Mutational analysis of a nanobody designed against a multi-ubiquitin domain-containing protein

The target was a multi-ubiquitin domain-containing protein from Paenibacillus: MKPEDQEKDKNVQIFVNARPKTVEKKKLSYREVVELAFGSFDPNPSVVYTVTYSKGINDAKGSLVDGKDVMVHIGMVFHVTKTDKS

The starting nanobody, numbered sequentially along the chain, was: EVQLVESGGGLVQPGGSLRLSCTASGMIFSILAMGWYRQAPGNQRELAATIFDNGDTYYADSVKGRFTISRDKNTVYLQMNSLKPEDTAVYYCHLELRRGKYDSADYWGQGTQVTVSS

All structures and mutational effects described here came from computation, and none was measured in the laboratory.

In the first mutant, binder phenylalanine 52 to glutamate was predicted to destabilize the complex strongly. In the starting design, which served as the template, this CDR2 ring lay against target strand residues Asn11, Val12, Gln13 and Thr22. With glutamate, no reliable binding mode emerged, probably because a flexible, charged side chain cannot replace a flat nonpolar face and is costly to bury.

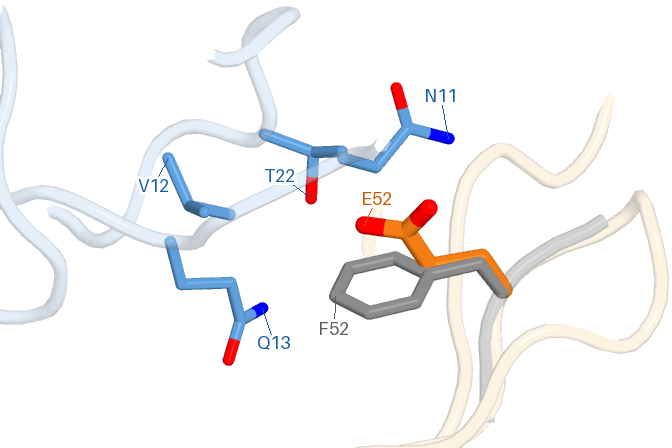
Phenylalanine 52 to glutamate, overlaid on the template pose, with the old side chain gray, the new one orange, and target Asn11, Val12, Gln13 and Thr22 blue. Throughout, dashed lines are the polar contacts of just the one model drawn; a bond that most other predictions lack is treated as absent in the text.

Serine 104 to glycine with aspartate 106 to valine, both in CDR3, was also predicted to be strongly destabilizing. Binder Ser104 had hydrogen bonded to target Lys21 through its backbone and side chain, while Asp106 formed a salt bridge with target Arg19. The mutant lacked both the hydroxyl and the charge and could not be docked with confidence, although the two losses could not be separated.

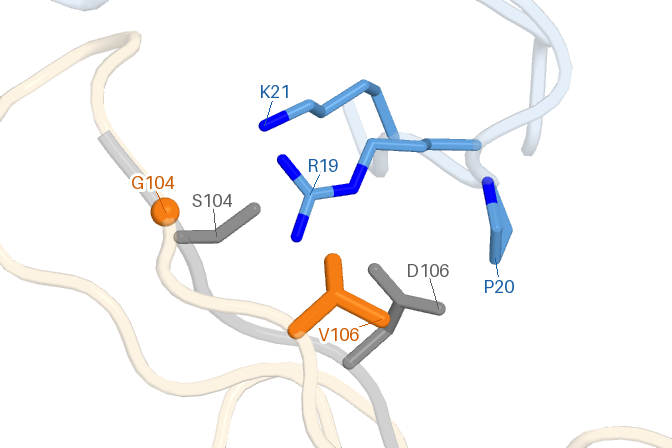
Serine 104 to glycine and aspartate 106 to valine, with target Arg19, Pro20 and Lys21.

Phenylalanine 52 to glutamine, paired with serine 104 to threonine, was predicted to destabilize the complex severely. Its orientation on the target was uncertain. Glutamine removed the ring without adding charge, and threonine kept a hydroxyl but added a methyl group that may have crowded the contact with target Lys21.

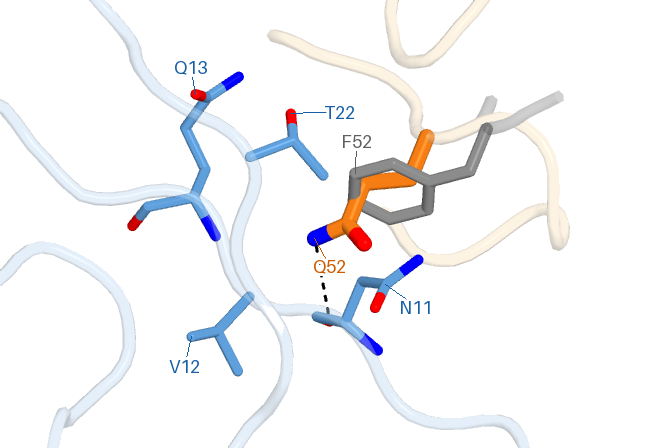
Phenylalanine 52 to glutamine, with target Asn11, Val12, Gln13 and Thr22.

Combining threonine 50 to leucine with tyrosine 102 to valine gave a predicted destabilization. Binder Thr50, in CDR2, had packed against and hydrogen bonded to target Gln13. Tyr102, in CDR3, had rested on the target's helical Glu32, Glu35 and Leu36 and hydrogen bonded to Glu32. No dependable pose remained, perhaps because valine was too short to span the helix surface or leucine too large beside Gln13.

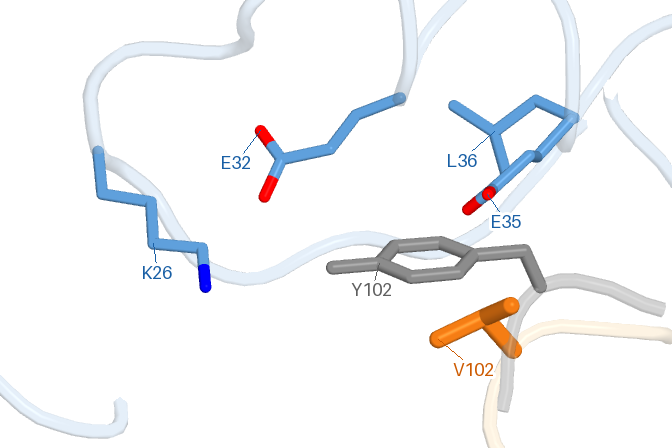
Tyrosine 102 to valine, overlaid on the template pose, with target Glu32, Glu35 and Leu36.

Aspartate 56 to glutamine with tyrosine 58 to serine, both in CDR2, was predicted to stabilize the complex. Asp56 had made no consistent contact, whereas Gln56 packed against target Asp9 and Asn11 and hydrogen bonded to the backbone of Lys10 and Asn11. A longer, neutral amide plausibly reached this backbone without being repelled by Asp9. Ser58 gave up most of the tyrosine's contact with target Ile74, so the pair prevailed despite that loss. This mutant became the template.

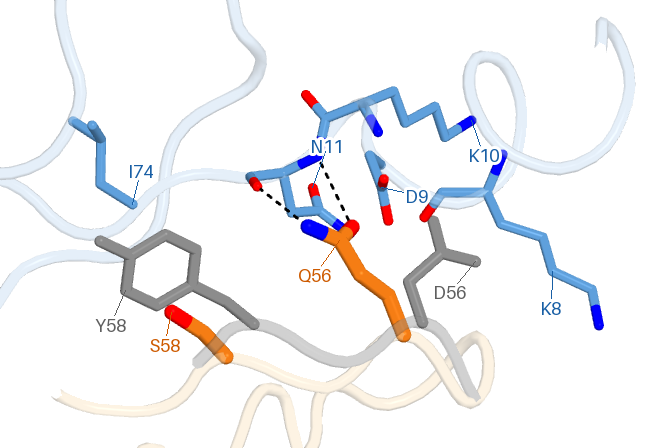
Aspartate 56 to glutamine and tyrosine 58 to serine, with target Asp9, Lys10, Asn11 and Ile74.

On the new template, phenylalanine 52 to tyrosine with asparagine 54 to glycine was predicted to destabilize the complex. Tyr52 still met target Asn11 and Thr22, but both it and binder Thr50 ceased to pack against Gln13. Gly54 lost the asparagine's faint contacts with target Lys10 and Asn11. The added hydroxyl may have displaced the ring, or glycine may have loosened CDR2.

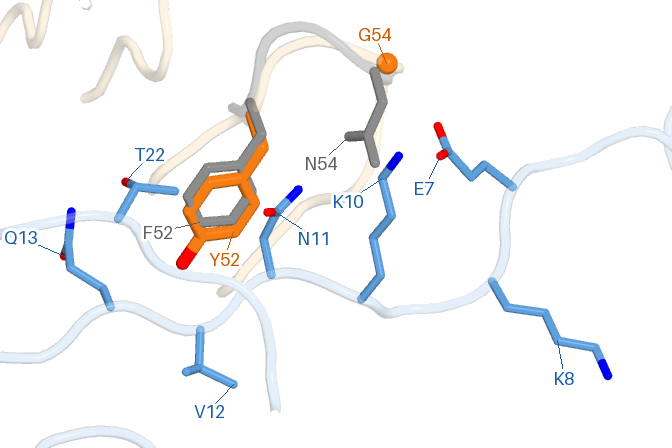
Phenylalanine 52 to tyrosine and asparagine 54 to glycine, with target Lys10, Asn11, Gln13 and Thr22.

For phenylalanine 52 to histidine with serine 104 to valine, the prediction was a large destabilization. The model found no convincing placement. Histidine offered a smaller, more polar ring to the target strands, and valine had no hydroxyl for target Lys21, so either could have been responsible.

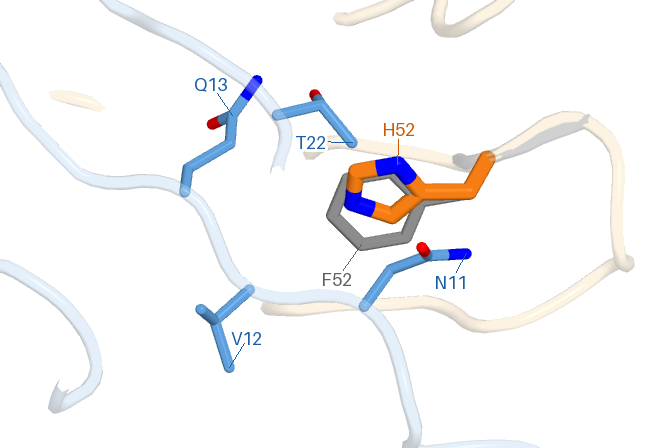
Phenylalanine 52 to histidine, overlaid on the template pose, with target Asn11, Val12, Gln13 and Thr22.

Serine 104 to glycine, this time with aspartate 106 to threonine, was predicted to destabilize the complex greatly. The pose was again unreliable. Keeping position 106 polar thus did not rescue a mutant lacking the side chains that had engaged target Lys21 and Arg19.

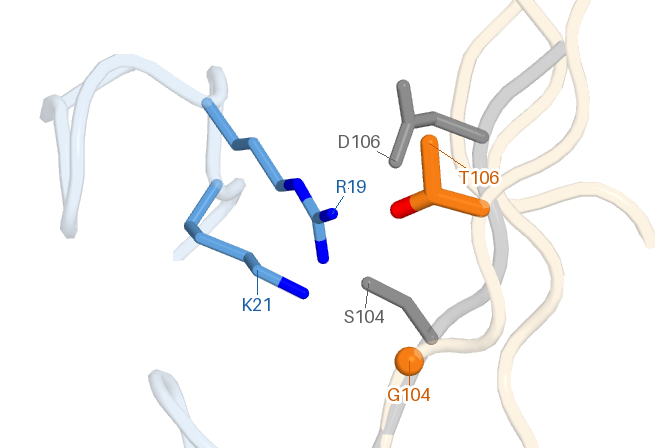
Serine 104 to glycine and aspartate 106 to threonine, with target Arg19 and Lys21.

Aspartate 53 to glutamate with serine 58 to arginine was predicted to be destabilizing. Binder Glu53 grazed target Asn11, where aspartate had made no lasting contact, Arg58 restored packing against target Ile74, and binder Asp103 gained contact with target Gly39. These additions did not explain the outcome.

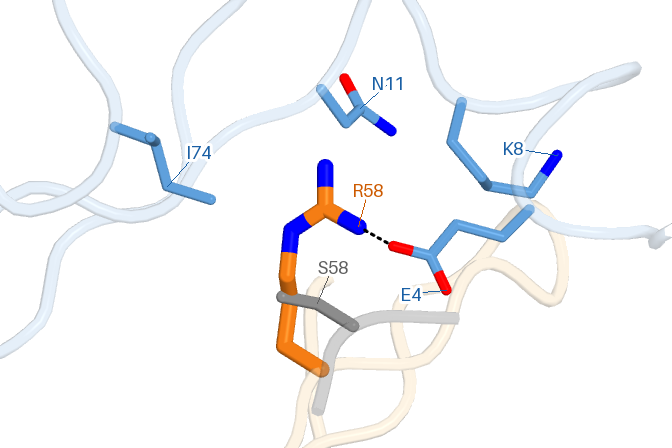
Serine 58 to arginine, with target Glu4, Lys8, Asn11 and Ile74.

Threonine 50 to valine with aspartate 106 to asparagine was predicted to stabilize the complex. Val50, similar in shape to threonine but without its hydroxyl, lost the hydrogen bond to target Gln13 and only brushed that residue. Asn106 exchanged the salt bridge with target Arg19 for a hydrogen bond to the backbone of Pro20. Exposed salt bridges often contribute little, and an amide can donate to a backbone carbonyl where a carboxylate cannot, which may have favored the exchange. Neither mutation was tested alone, and both entered the template.

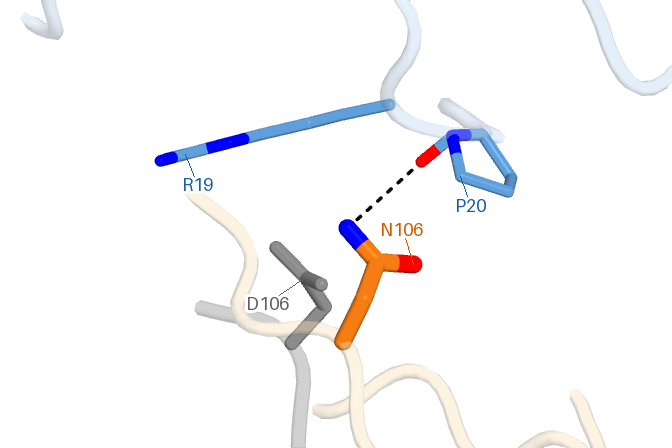
Aspartate 106 to asparagine, with target Arg19 and Pro20.

A destabilization was predicted for leucine 32 to isoleucine with tyrosine 102 to proline. In CDR1, binder Ile32 packed against target Thr22 as leucine had. Pro102 retained only Glu35 of the three helical target residues and lost the hydrogen bond to Glu32. Its short reach and constrained backbone made proline the likelier cause.

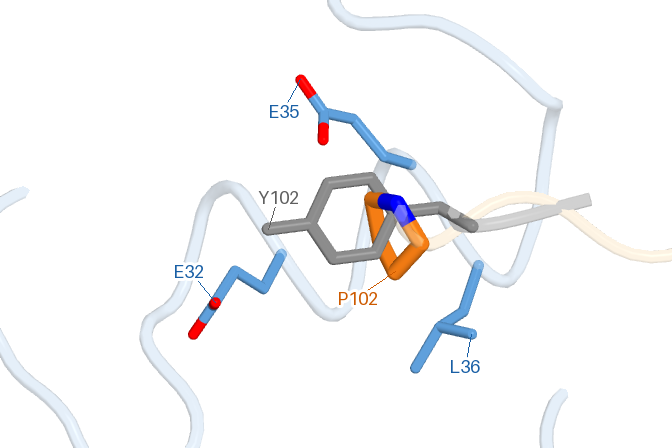
Tyrosine 102 to proline, with target Glu32, Glu35 and Leu36.

Histidine 94 to tryptophan, in CDR3, was predicted to destabilize the complex. Both rings packed against target Pro20. Although binder Gln56 gained contact with target Lys8, framework Tyr37 lost its packing against target Phe15, and Phe52 lost target Val12. The larger indole apparently shifted the neighboring interface.

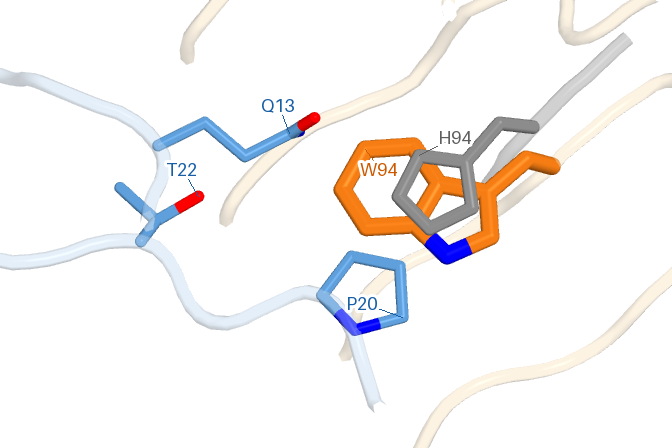
Histidine 94 to tryptophan, with target Gln13, Pro20 and Thr22.

Serine 58 to asparagine was predicted to leave the stability of the complex essentially unchanged. Asparagine packed against target Ile74, which serine had hardly reached, but that contact seemed to be worth little. The template kept serine.

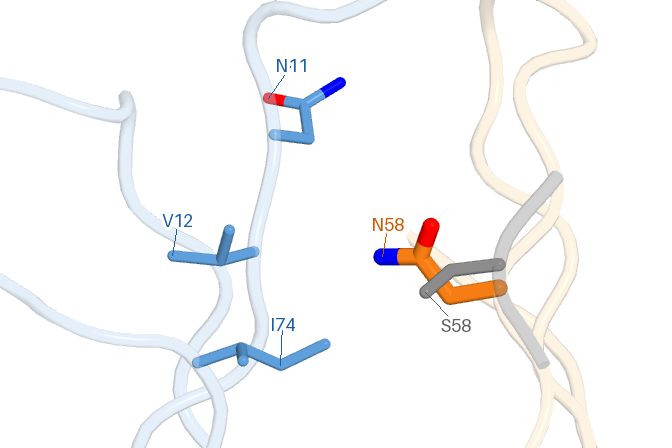
Serine 58 to asparagine, with target Asn11, Val12 and Ile74.

Threonine 57 to histidine likewise had no appreciable predicted effect on the complex. Neither side chain at this CDR2 position made persistent contact with the target, and threonine was retained.

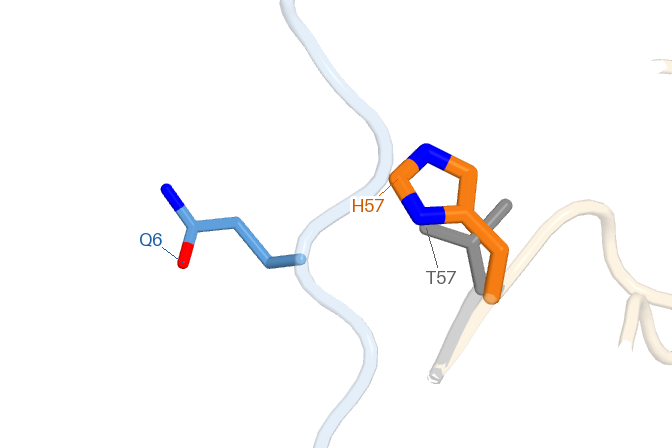
Threonine 57 to histidine, with target Gln6.

Glutamine 56 to tyrosine with tyrosine 102 to threonine was predicted to destabilize the complex markedly. The mutant had no well-defined pose. It lacked the amide that had hydrogen bonded to the backbone and side chain of target Asn11, and threonine was probably too short to cover the target helix, so two separate anchors were altered at once.

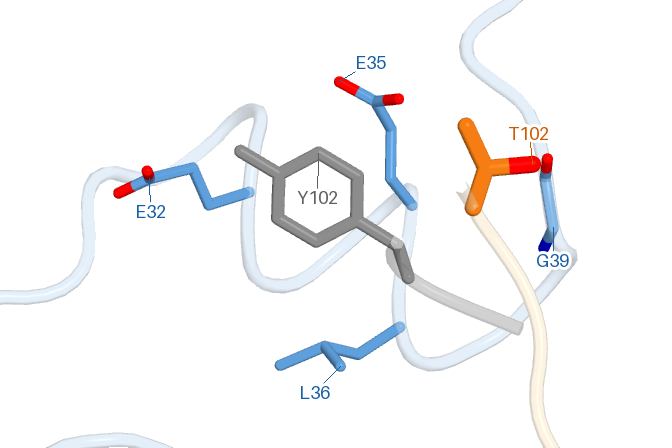
Tyrosine 102 to threonine, overlaid on the template pose, with target Glu32, Glu35, Leu36 and Gly39.

Tyrosine 102 to leucine was predicted to stabilize the complex. Leucine preserved packing against target Glu32, Glu35 and Leu36 while giving up the hydrogen bond to Glu32, which was therefore dispensable. It presumably fitted well against Leu36 and the nonpolar stems of the glutamates, with a reach that valine, proline and threonine lacked. Leu102 was carried into the template.

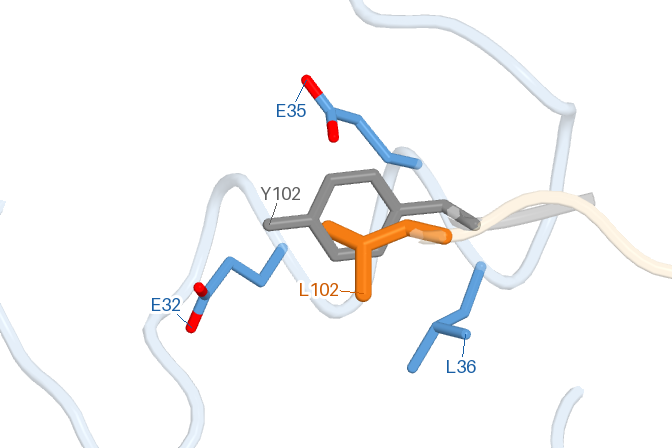
Tyrosine 102 to leucine, with target Glu32, Glu35 and Leu36.

The complex was predicted to be destabilized by histidine 94 to arginine. Arginine still packed against target Pro20, so the contacts offered no clear explanation. Together with the tryptophan mutant, the result suggested that this site suited a compact ring better than a larger side chain.

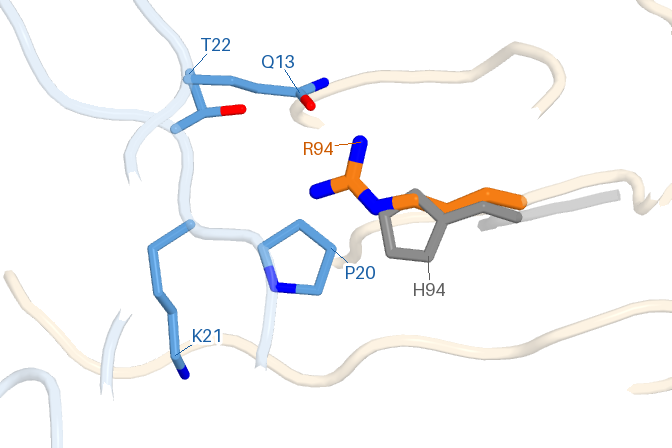
Histidine 94 to arginine, with target Gln13, Pro20, Lys21 and Thr22.

Leucine 102 to tryptophan was predicted to destabilize the complex. Tryptophan touched the same helical residues and added a hydrogen bond to target Glu35. As with tyrosine, a large aromatic group with a hydrogen bond fared worse than leucine, implying that fit mattered more here than polar bonding.

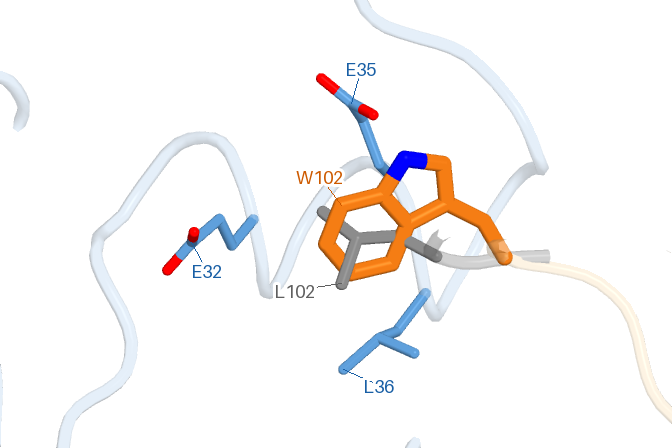
Leucine 102 to tryptophan, with target Glu32, Glu35 and Leu36.

Valine 50 to methionine with phenylalanine 52 to tyrosine was predicted to be destabilizing. Met50 packed more fully against target Gln13, while Tyr52 kept target Asn11, Gln13 and Thr22 but lost Val12. Both mutants containing Tyr52 had thus lost part of the ring's footprint, although crowding by methionine could also have contributed.

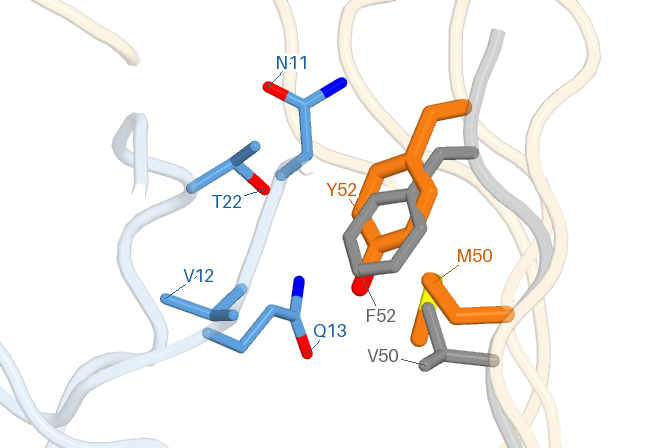
Valine 50 to methionine and phenylalanine 52 to tyrosine, with target Asn11, Val12, Gln13 and Thr22.

The best design carried Val50, Gln56, Ser58, Leu102 and Asn106. It was predicted to form a far more stable complex than the starting nanobody, with a confidently modelled interface, and its sequence was: EVQLVESGGGLVQPGGSLRLSCTASGMIFSILAMGWYRQAPGNQRELAAVIFDNGQTSYADSVKGRFTISRDKNTVYLQMNSLKPEDTAVYYCHLELRRGKLDSANYWGQGTQVTVSS

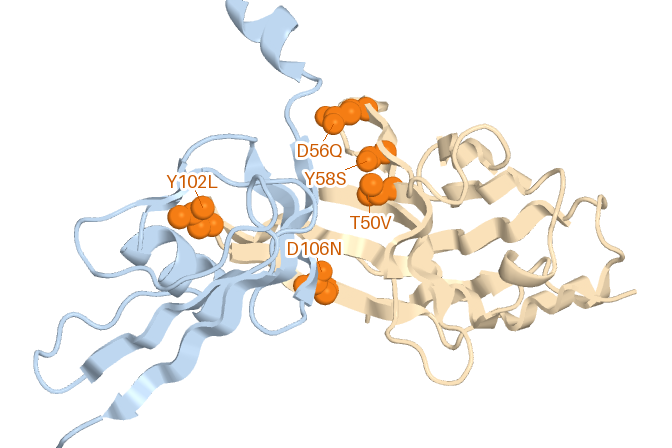
The final complex, with the target pale blue, the binder pale orange and side chains that differ from the start as orange spheres.

Overall, the predictions favored closely fitting side chains along the target's strands: phenylalanine at binder position 52 over Asn11, Val12, Gln13 and Thr22, and histidine at 94 against Pro20. Binder Tyr37, Glu96 and Trp108 also engaged these strands but were never varied. Small or neutral polar groups were favored around them, with Gln56 bonding to the backbone of target Asn11, Asn106 to that of Pro20, and Ser104 to Lys21, although these positions were only changed in pairs. The target helix preferred a medium-sized aliphatic residue, leucine, at binder position 102, and the design with valine at 50 fared well, whereas positions 57 and 58 appeared to contribute little. The predictions argued against polar replacements for Phe52, larger residues at 94, loss of Ser104, and short or very bulky side chains at 102. Extra contacts and hydrogen bonds did not in themselves ensure greater predicted stability.